# Fitting a minibinder to a bacterial HotDog ACOT-type domain

The site on this bacterial HotDog ACOT-type domain-containing protein posed a mixed chemical problem. Its strands, helices and loops placed nonpolar side chains among charged and polar groups, so a partner had to cover greasy surface without leaving buried polar atoms unpaired.

Target sequence: MKPQESEVVNTYIIQPPQTNAHGTAFGGQIMAWMDETAAIAALRFCKTLCVTVSVDRVQFTKPIKMGYILIMKARVNHTGKTSMEVGVRICSEDPITGFRQHSLTGYLTFVAVDANGKSTEVPAIEIDSADDKRRYDQAEKRRAVRLAERK

Starting minibinder, 82 residues: GEFVLRVSFDIDDPVGTARKFIKKLKKSMKKSSDKKGIEQTIKILKALAKSYKKSGGNADAYQRLARFLFLSAAQAALRRAQ

The two are predicted to dock like this:
């Protein structure tokens, strides 16, 4: 399975119910959208039910204001036997000027499961381009860190 | 504020993961200006963990628990960064 077949692009407009009193989007809402977007990428890749098992390296560097467009892009970077790492890149866009700014990159790990929650195998990932290989190699480094920290 | 979030579930013991987070929330509640919000978060976590156990470990019940835990952890981390 090629990583590109898992690609998801979701676009949102930050509305008043999604913001705090200062007009800045709640981090929880952004996390919910990020998990949903990443889950779709994992589902497209493995074609079976998947569950989230970790989220890491999420760094909120800049607030996202009400009225801005939020663009989320996700794709599968790496597979283990039953697991997938999905990278999500989030940009904000000023709807008046069209100026885009990177807001967040996050990495989510999913495990393919049956209806009883038992893990199942995922398709092998096909690494074709140098960009695919770079994403794969970086994901392996992140996986090594996650495993070392599970103590 | 700027922060780095990392949350992992043990897929074989998601209730245990949730229980540990509830203990963390209870400790933070003593200094929080939003005790009612934290109490509601704990109530929902307990209900989702109970639903997961009642389902026999159903994948949908797992995902609801995992998702709510991730959202709650992100919100807690943001409050600490502010």
């Amino acid at each position: 399975m090629k990583p590109q077949e898992s690609e998801v692009v979701n676009t949102y407009i930050i509305q008043p119910p999604q913001t705090n009193a200062h007009g800045t989007a709640f981090g929880g809402q952004i996390m919910a959208w990020m998990d949903e977007t990443a889950a779709i990428a994992a589902l497209r890749f493995c074609k079976t039910l998947c569950v989230t098992v970790s989220v890491d390296r999420v760094q909120f560097t800049k607030p996202i204001k009400m009225g801005y467009i939020l663009i989320m892009k996700a794709r599968v970077n790496h597979t283990g036997k039953t697991s997938m790492e999905v990278g999500v890149r989030i940009c904000s866009e000023d709807p008046i000027t069209g100026f885009r700014q990177h807001s967040l990159t996050g990495y989510l790990t999913f495990v393919a499961v049956d209806a009883n929650g038992k893990s199942t195998e995922v398709p092998a990932i096909e690494i074709d381009s140098a960009d695919d290989k770079r994403r794969y190699d970086q994901a392996e480094k992140r996986r090594a860190v996650r495993l070392a920290e599970r103590k | 504020g700027e922060f780095v979030l990392r949350v992992s579930f043990d897929i074989d013991d998601p209730v245990g993961t949730a229980r540990k987070f509830i203990k963390k929330l209870k400790k933070s509640m003593k200094k929080s200006s939003d005790k009612k919000g934290i109490e509601q978060t704990i109530k929902i976590l307990k209900a989702l963990a109970k639903s997961y156990k009642k389902s026999g470990g159903n994948a949908d019940a797992y995902q609801r628990l995992a998702r709510f835990l991730f959202l709650s952890a992100a919100q807690a981390a943001l409050r600490r960064a502010q």

All structures and binding effects were computed, not measured. Each trial mutated the working design, meaning the best binder so far, and was compared with it.

## Trial 1: Gln63 to Thr

Built into the starting binder, Gln63 to Thr left predicted binding about the same. Neither version could be placed reliably on the target, so there were no contacts to compare. Gln63 stayed.

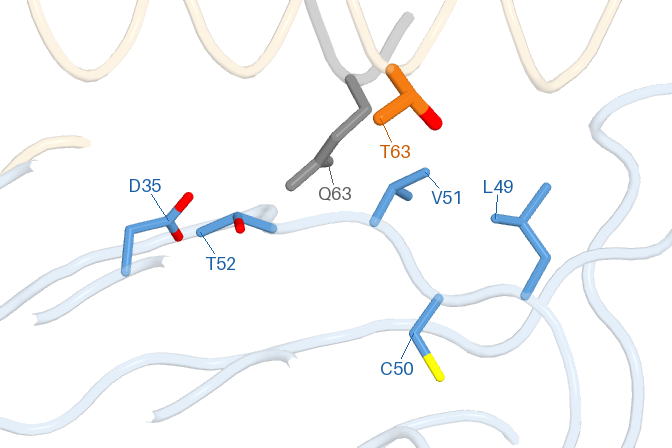
Gln63 to Thr, with the old side chain gray, the new one orange, and target Asp35 and Leu49 through Thr52 blue. Here and below, any dashes link polar atoms that lie close in one sampled model; the text counts only contacts that most of the models share.

## Trial 2: Tyr62 to Lys

Introducing Tyr62 to Lys raised predicted binding greatly. The binder now took a well-defined position, with Lys62 lying against target Val51 and hydrogen bonding to the backbone of target Gly117. Lysine's flexible hydrocarbon stem and polar tip probably suited this pairing better than a rigid ring. The variant became the working design.

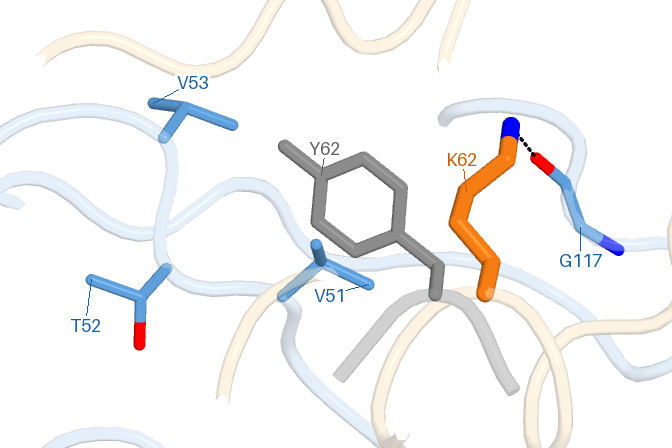
Tyr62 to Lys beside target Val51, Thr52, Val53 and Gly117.

## Trial 3: Phe9 to Gln, Phe70 to Val and Leu78 to Trp

Together, Phe9 to Gln, Phe70 to Val and Leu78 to Trp seemed to hurt modelled binding severely and were dropped. Previously, Phe9 had contacted target Val51 and Val53, Phe70 target Thr52 and Val55, and Leu78 target Gly27. The variant had no dependable placement. Lost nonpolar contact or crowding by tryptophan was plausible, but no single mutation could be blamed.

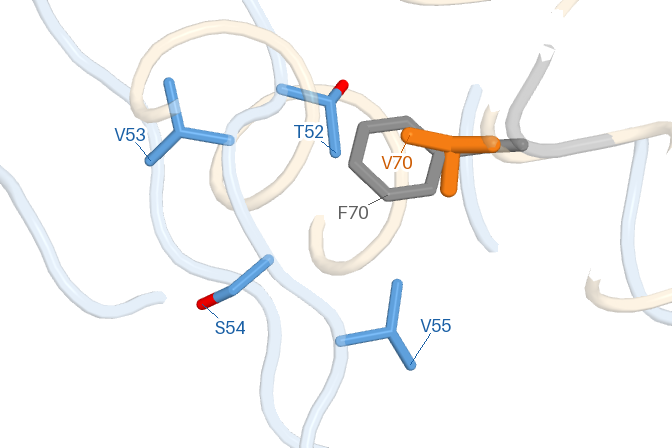
Phe70 to Val, overlaid on the earlier pose, with target Thr52 through Val55.

## Trial 4: Phe3 to Ile

Predicted binding after Phe3 to Ile was essentially unchanged. Isoleucine kept the contact with target Phe60 but lost target Met31, while binder Glu2 gained a hydrogen bond to target Gln59. Phe3 was retained.

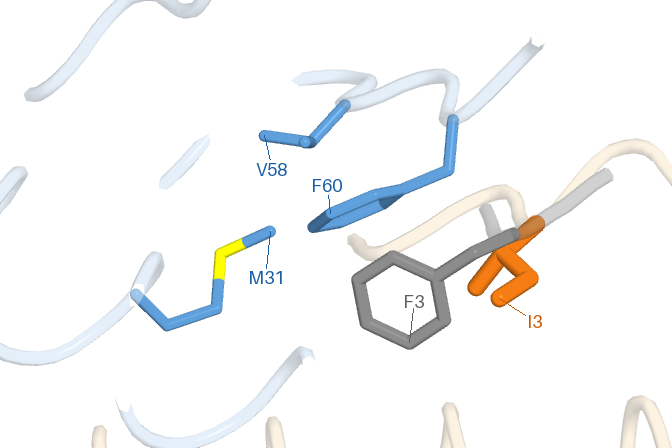
Phe3 to Ile near target Met31, Val58 and Phe60.

## Trial 5: Phe3 to Val

With Phe3 to Val, computed affinity was neither gained nor lost, and Phe3 again stayed. Valine also touched target Phe60 without reaching target Met31, suggesting that the ring's extra reach was dispensable.

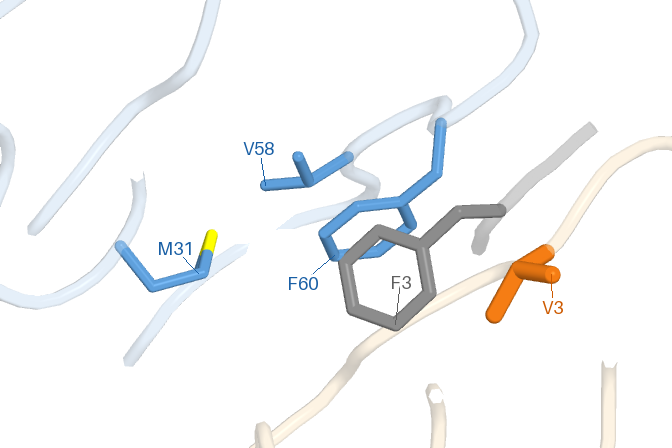
Phe3 to Val near target Met31, Val58 and Phe60.

## Trial 6: Ile44 to Thr

After Ile44 to Thr, the binder was predicted to bind more tightly, and the mutation was carried forward. Neither side chain at this position in the binder's second helix touched the target consistently, so contacts did not explain the gain.

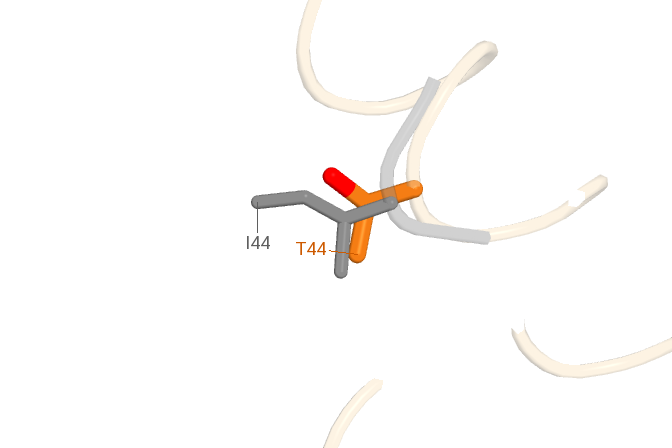
Ile44 to Thr, with no target residue close enough to draw.

## Trial 7: Ala74 to Arg

Engineered into the working design, Ala74 to Arg sharply loosened predicted binding and was discarded. Alanine, on the binder's third helix, had nestled against target Met31; with arginine, the binder's placement became uncertain. A long, charged side chain probably could not fit this close nonpolar contact.

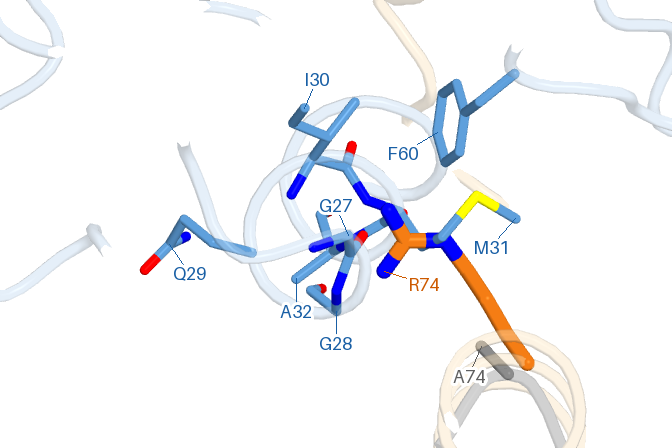
Ala74 to Arg, overlaid on the earlier pose, with target Gly27 through Ala32 and Phe60.

## Trial 8: Leu78 to Pro

Introducing Leu78 to Pro lowered modelled binding greatly, so Leu78 remained. Leucine had covered target Gly27, whereas proline made no lasting contact. Lacking a backbone amide hydrogen, proline may also have distorted the end of the third helix.

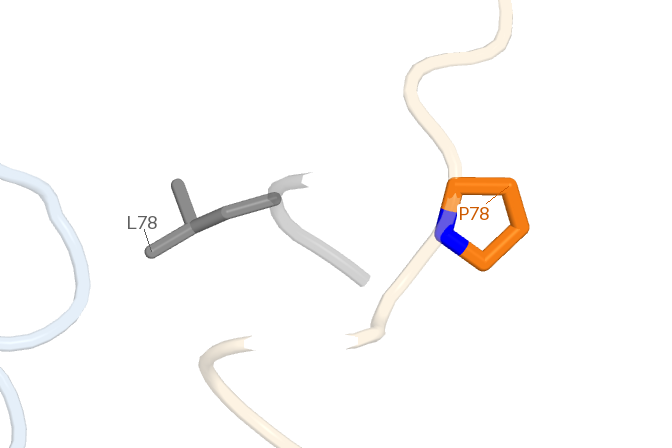
Leu78 to Pro, with the old binder overlaid on the new pose and no target residue close enough to draw.

## Trial 9: Gly57 to Pro

Gly57 to Pro appeared to hurt predicted binding and was not kept. The loop glycine had grazed target Asn116 and Gly117; proline brushed only the former. Contacts also shifted near the binder's amino terminus. Proline may have restricted a backbone shape that the loop needed.

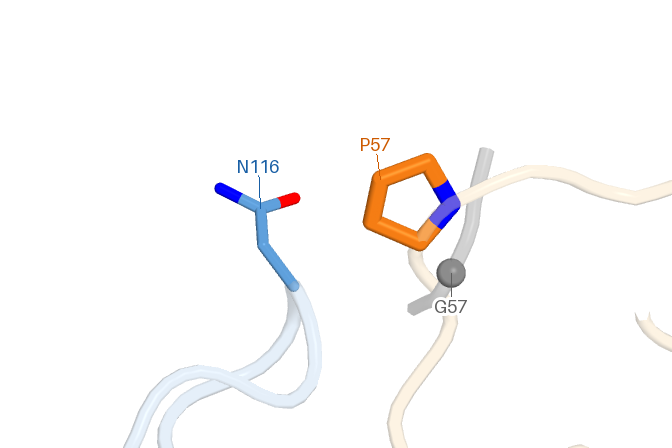
Gly57 to Pro beside target Asn116.

## Trial 10: Phe3 to Glu, Asn58 to Arg and Ala74 to Ser

Computed binding after Phe3 to Glu, Asn58 to Arg and Ala74 to Ser was reduced, and all were set aside. Glu3 gave up the ring's packing against target Met31 and Phe60. Arg58, like asparagine, only skimmed target Ala115 through Gly117, and Ser74 still met target Met31. Added polarity near nonpolar surface was a possible cost, though the mutations were not separated.

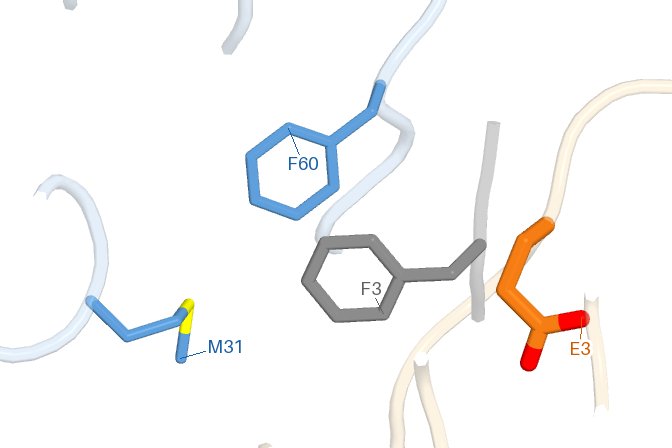
Phe3 to Glu near target Met31 and Phe60.

## Trial 11: Arg67 to His

As a result of Arg67 to His, some predicted affinity was lost. Arginine, on the third helix, had formed a salt bridge with target Asp35. The shorter, mostly neutral histidine offered a hydrogen bond instead, probably a poorer match for the carboxylate. Arg67 stayed.

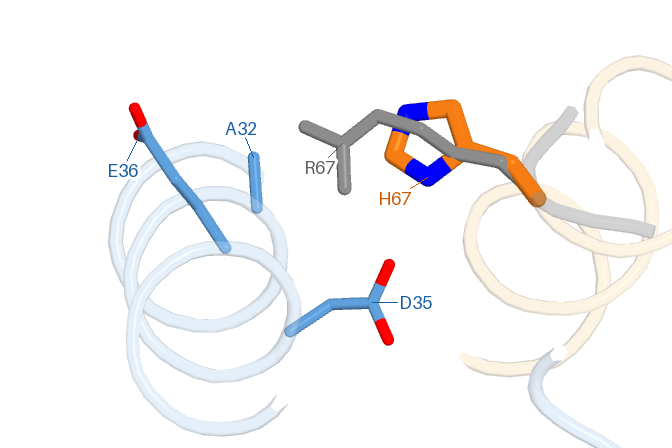
Arg67 to His with target Ala32, Asp35 and Glu36.

## Trial 12: Val4 to Ile

After Val4 to Ile, the binder was expected to bind much as before. This loop residue still leaned on target Arg57 but no longer on target Gln59, so the extra carbon brought no evident benefit. Val4 was retained.

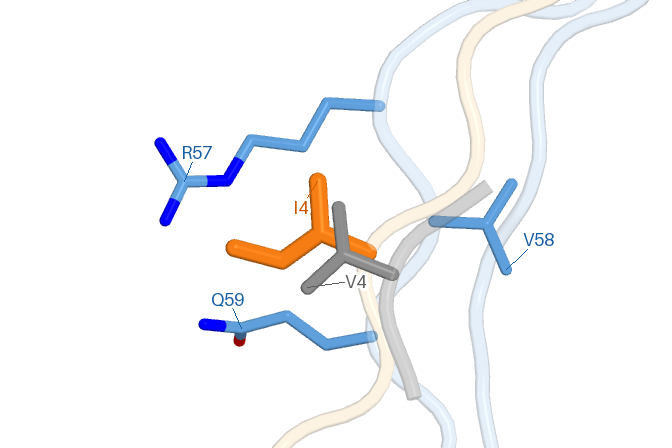
Val4 to Ile beside target Arg57, Val58 and Gln59.

## Trial 13: Phe9 to Ile, Thr41 to Glu and Ala77 to Gln

Built in together, Phe9 to Ile, Thr41 to Glu and Ala77 to Gln tightened predicted binding, and all joined the working design. Ile9 kept the backbone hydrogen bond to target Val53 but lost the ring's packing against target Val51 and Val53. Binder positions 41 and 77 had no persistent target contact before or after.

Elsewhere, binder Val7, Lys62 and Phe70 gained packing against target Val55, Gly117 and Thr52, respectively. The interface may have settled more closely, but no individual mutation could be credited.

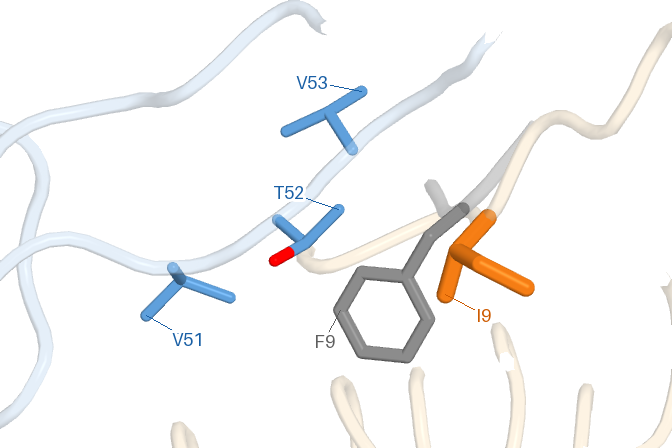
Phe9 to Ile beside target Val51, Thr52 and Val53.

## Trial 14: Arg67 to Tyr

Introducing Arg67 to Tyr lowered computed binding steeply and was rejected. Tyrosine still touched target Asp35 and gained a hydrogen bond to target Glu36, but the salt bridge and a hydrogen bond to the target's Ala32 backbone vanished, as did some packing elsewhere. Like histidine, it pointed to a need for arginine's charge and reach.

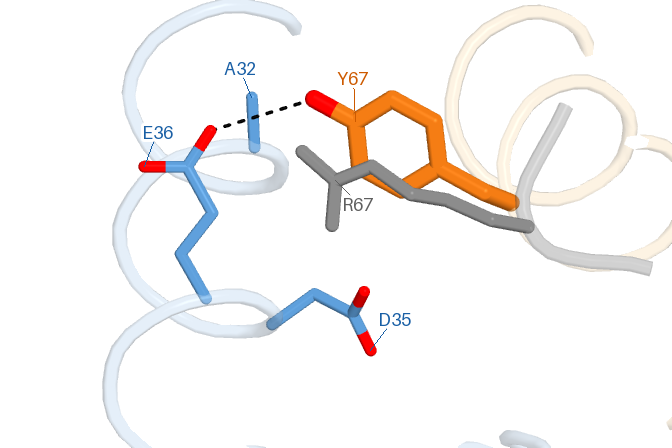
Arg67 to Tyr with target Ala32, Asp35 and Glu36.

## Trial 15: Val7 to Ala

Val7 to Ala seemed to weaken modelled binding, so Val7 stayed. Alanine preserved the backbone hydrogen bond with target Val55 but no longer packed against it, and surrounding contacts rearranged. Valine's branched side chain probably supplied both nonpolar cover and a preference for strand geometry.

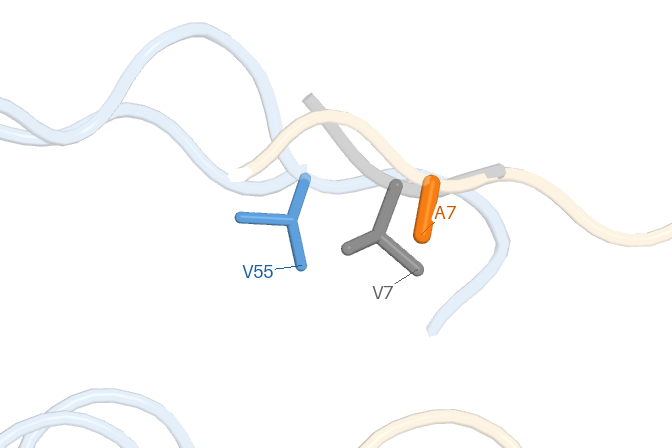
Val7 to Ala beside target Val55.

## Trial 16: Leu71 to Ala

Predicted binding after Leu71 to Ala was greatly reduced. Leucine had reached from the third helix to target Met31 and Ala32; alanine held neither, probably leaving that nonpolar patch poorly covered. Binder Ile11 also lost its packing against target Val51. Leu71 was kept.

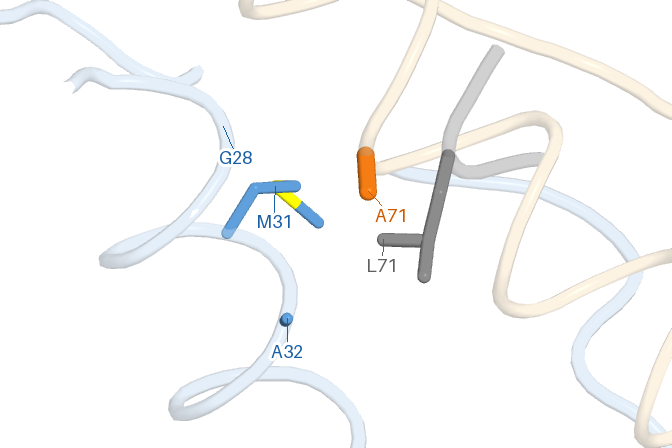
Leu71 to Ala near target Gly28, Met31 and Ala32.

## Trial 17: Gln63 to Asn

Gln63 to Asn cost computed affinity and was not adopted. Both amides rested against target Leu49, but only glutamine hydrogen bonded to the backbone of target Cys50, suggesting that asparagine was too short. The earlier threonine trial had lacked a reliable pose and could not test that bond.

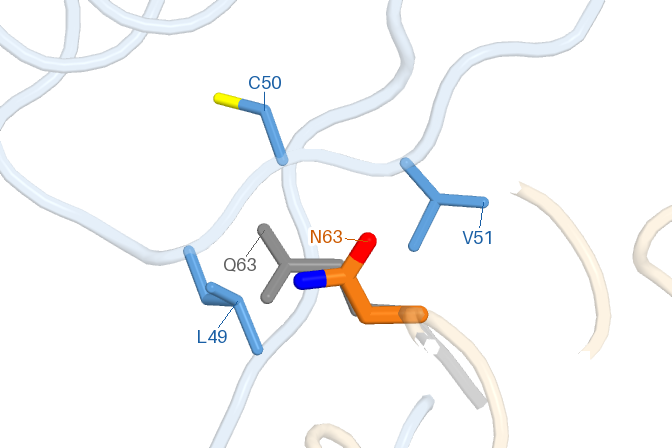
Gln63 to Asn beside target Leu49, Cys50 and Val51.

## Trial 18: Ser8 to Ile

After Ser8 to Ile, the binder was predicted to bind more loosely, and Ser8 stayed. Either residue at this strand position only brushed target Val53 and Ser54, with isoleucine also grazing target Arg150. Binder Phe70 lost contact with target Leu108, but the local contacts gave no clear explanation.

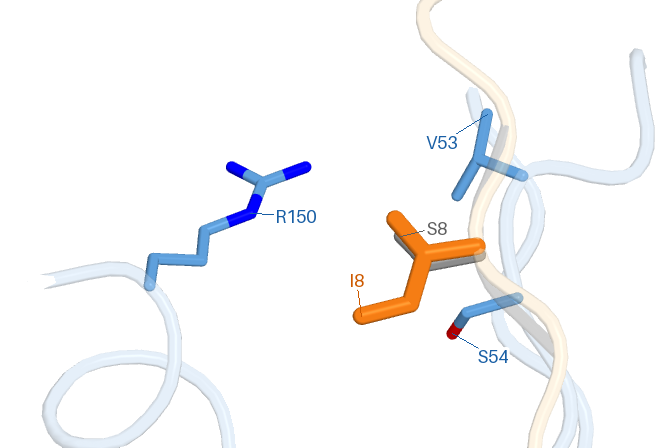
Ser8 to Ile near target Val53, Ser54 and Arg150.

## The resulting design and what the target favored

The best design came from trial 13 and carried Phe9 to Ile, Thr41 to Glu, Ile44 to Thr, Tyr62 to Lys and Ala77 to Gln. Its interface was confidently modelled, and its predicted binding far exceeded that of the start.

Final sequence: GEFVLRVSIDIDDPVGTARKFIKKLKKSMKKSSDKKGIEQEIKTLKALAKSYKKSGGNADAKQRLARFLFLSAAQAQLRRAQ

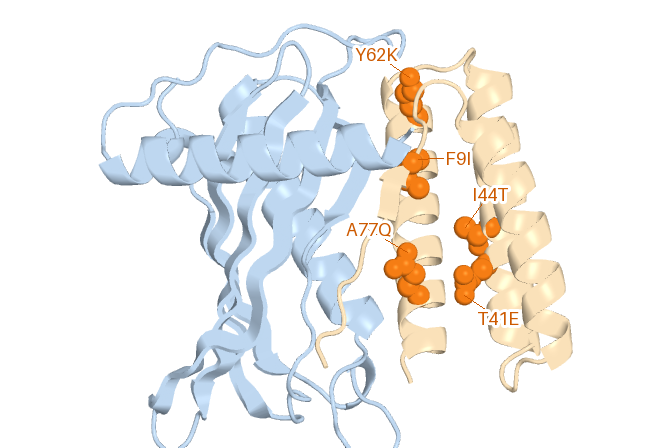
The final complex, with the target pale blue, the binder pale orange and side chains that differ from the start as orange spheres.

The predictions favored a binder that paired a strand with the target's strand and laid a helix alongside. Binder Val7 and Ile9 made backbone hydrogen bonds to target Val55 and Val53, with branched valine preferred to alanine at position 7. On the helix, long polar side chains were favored: Lys62 and Gln63 reached the backbone of target Gly117 and Cys50, and positively charged Arg67 paired with target Asp35.

Nonpolar helix residues completed the modelled interface. Bulky Phe70 and Leu71 and small Ala74 gathered around target Met31, while Leu78 covered target Gly27 and Phe60. Binder position 3 tolerated smaller hydrophobic residues, and position 4 a slightly larger one. The predictions argued against removing the charge at binder position 67, shortening Gln63 to Asn, trimming Val7 or Leu71, placing a large charged residue at 74 or isoleucine at 8, and putting proline at 57 or 78.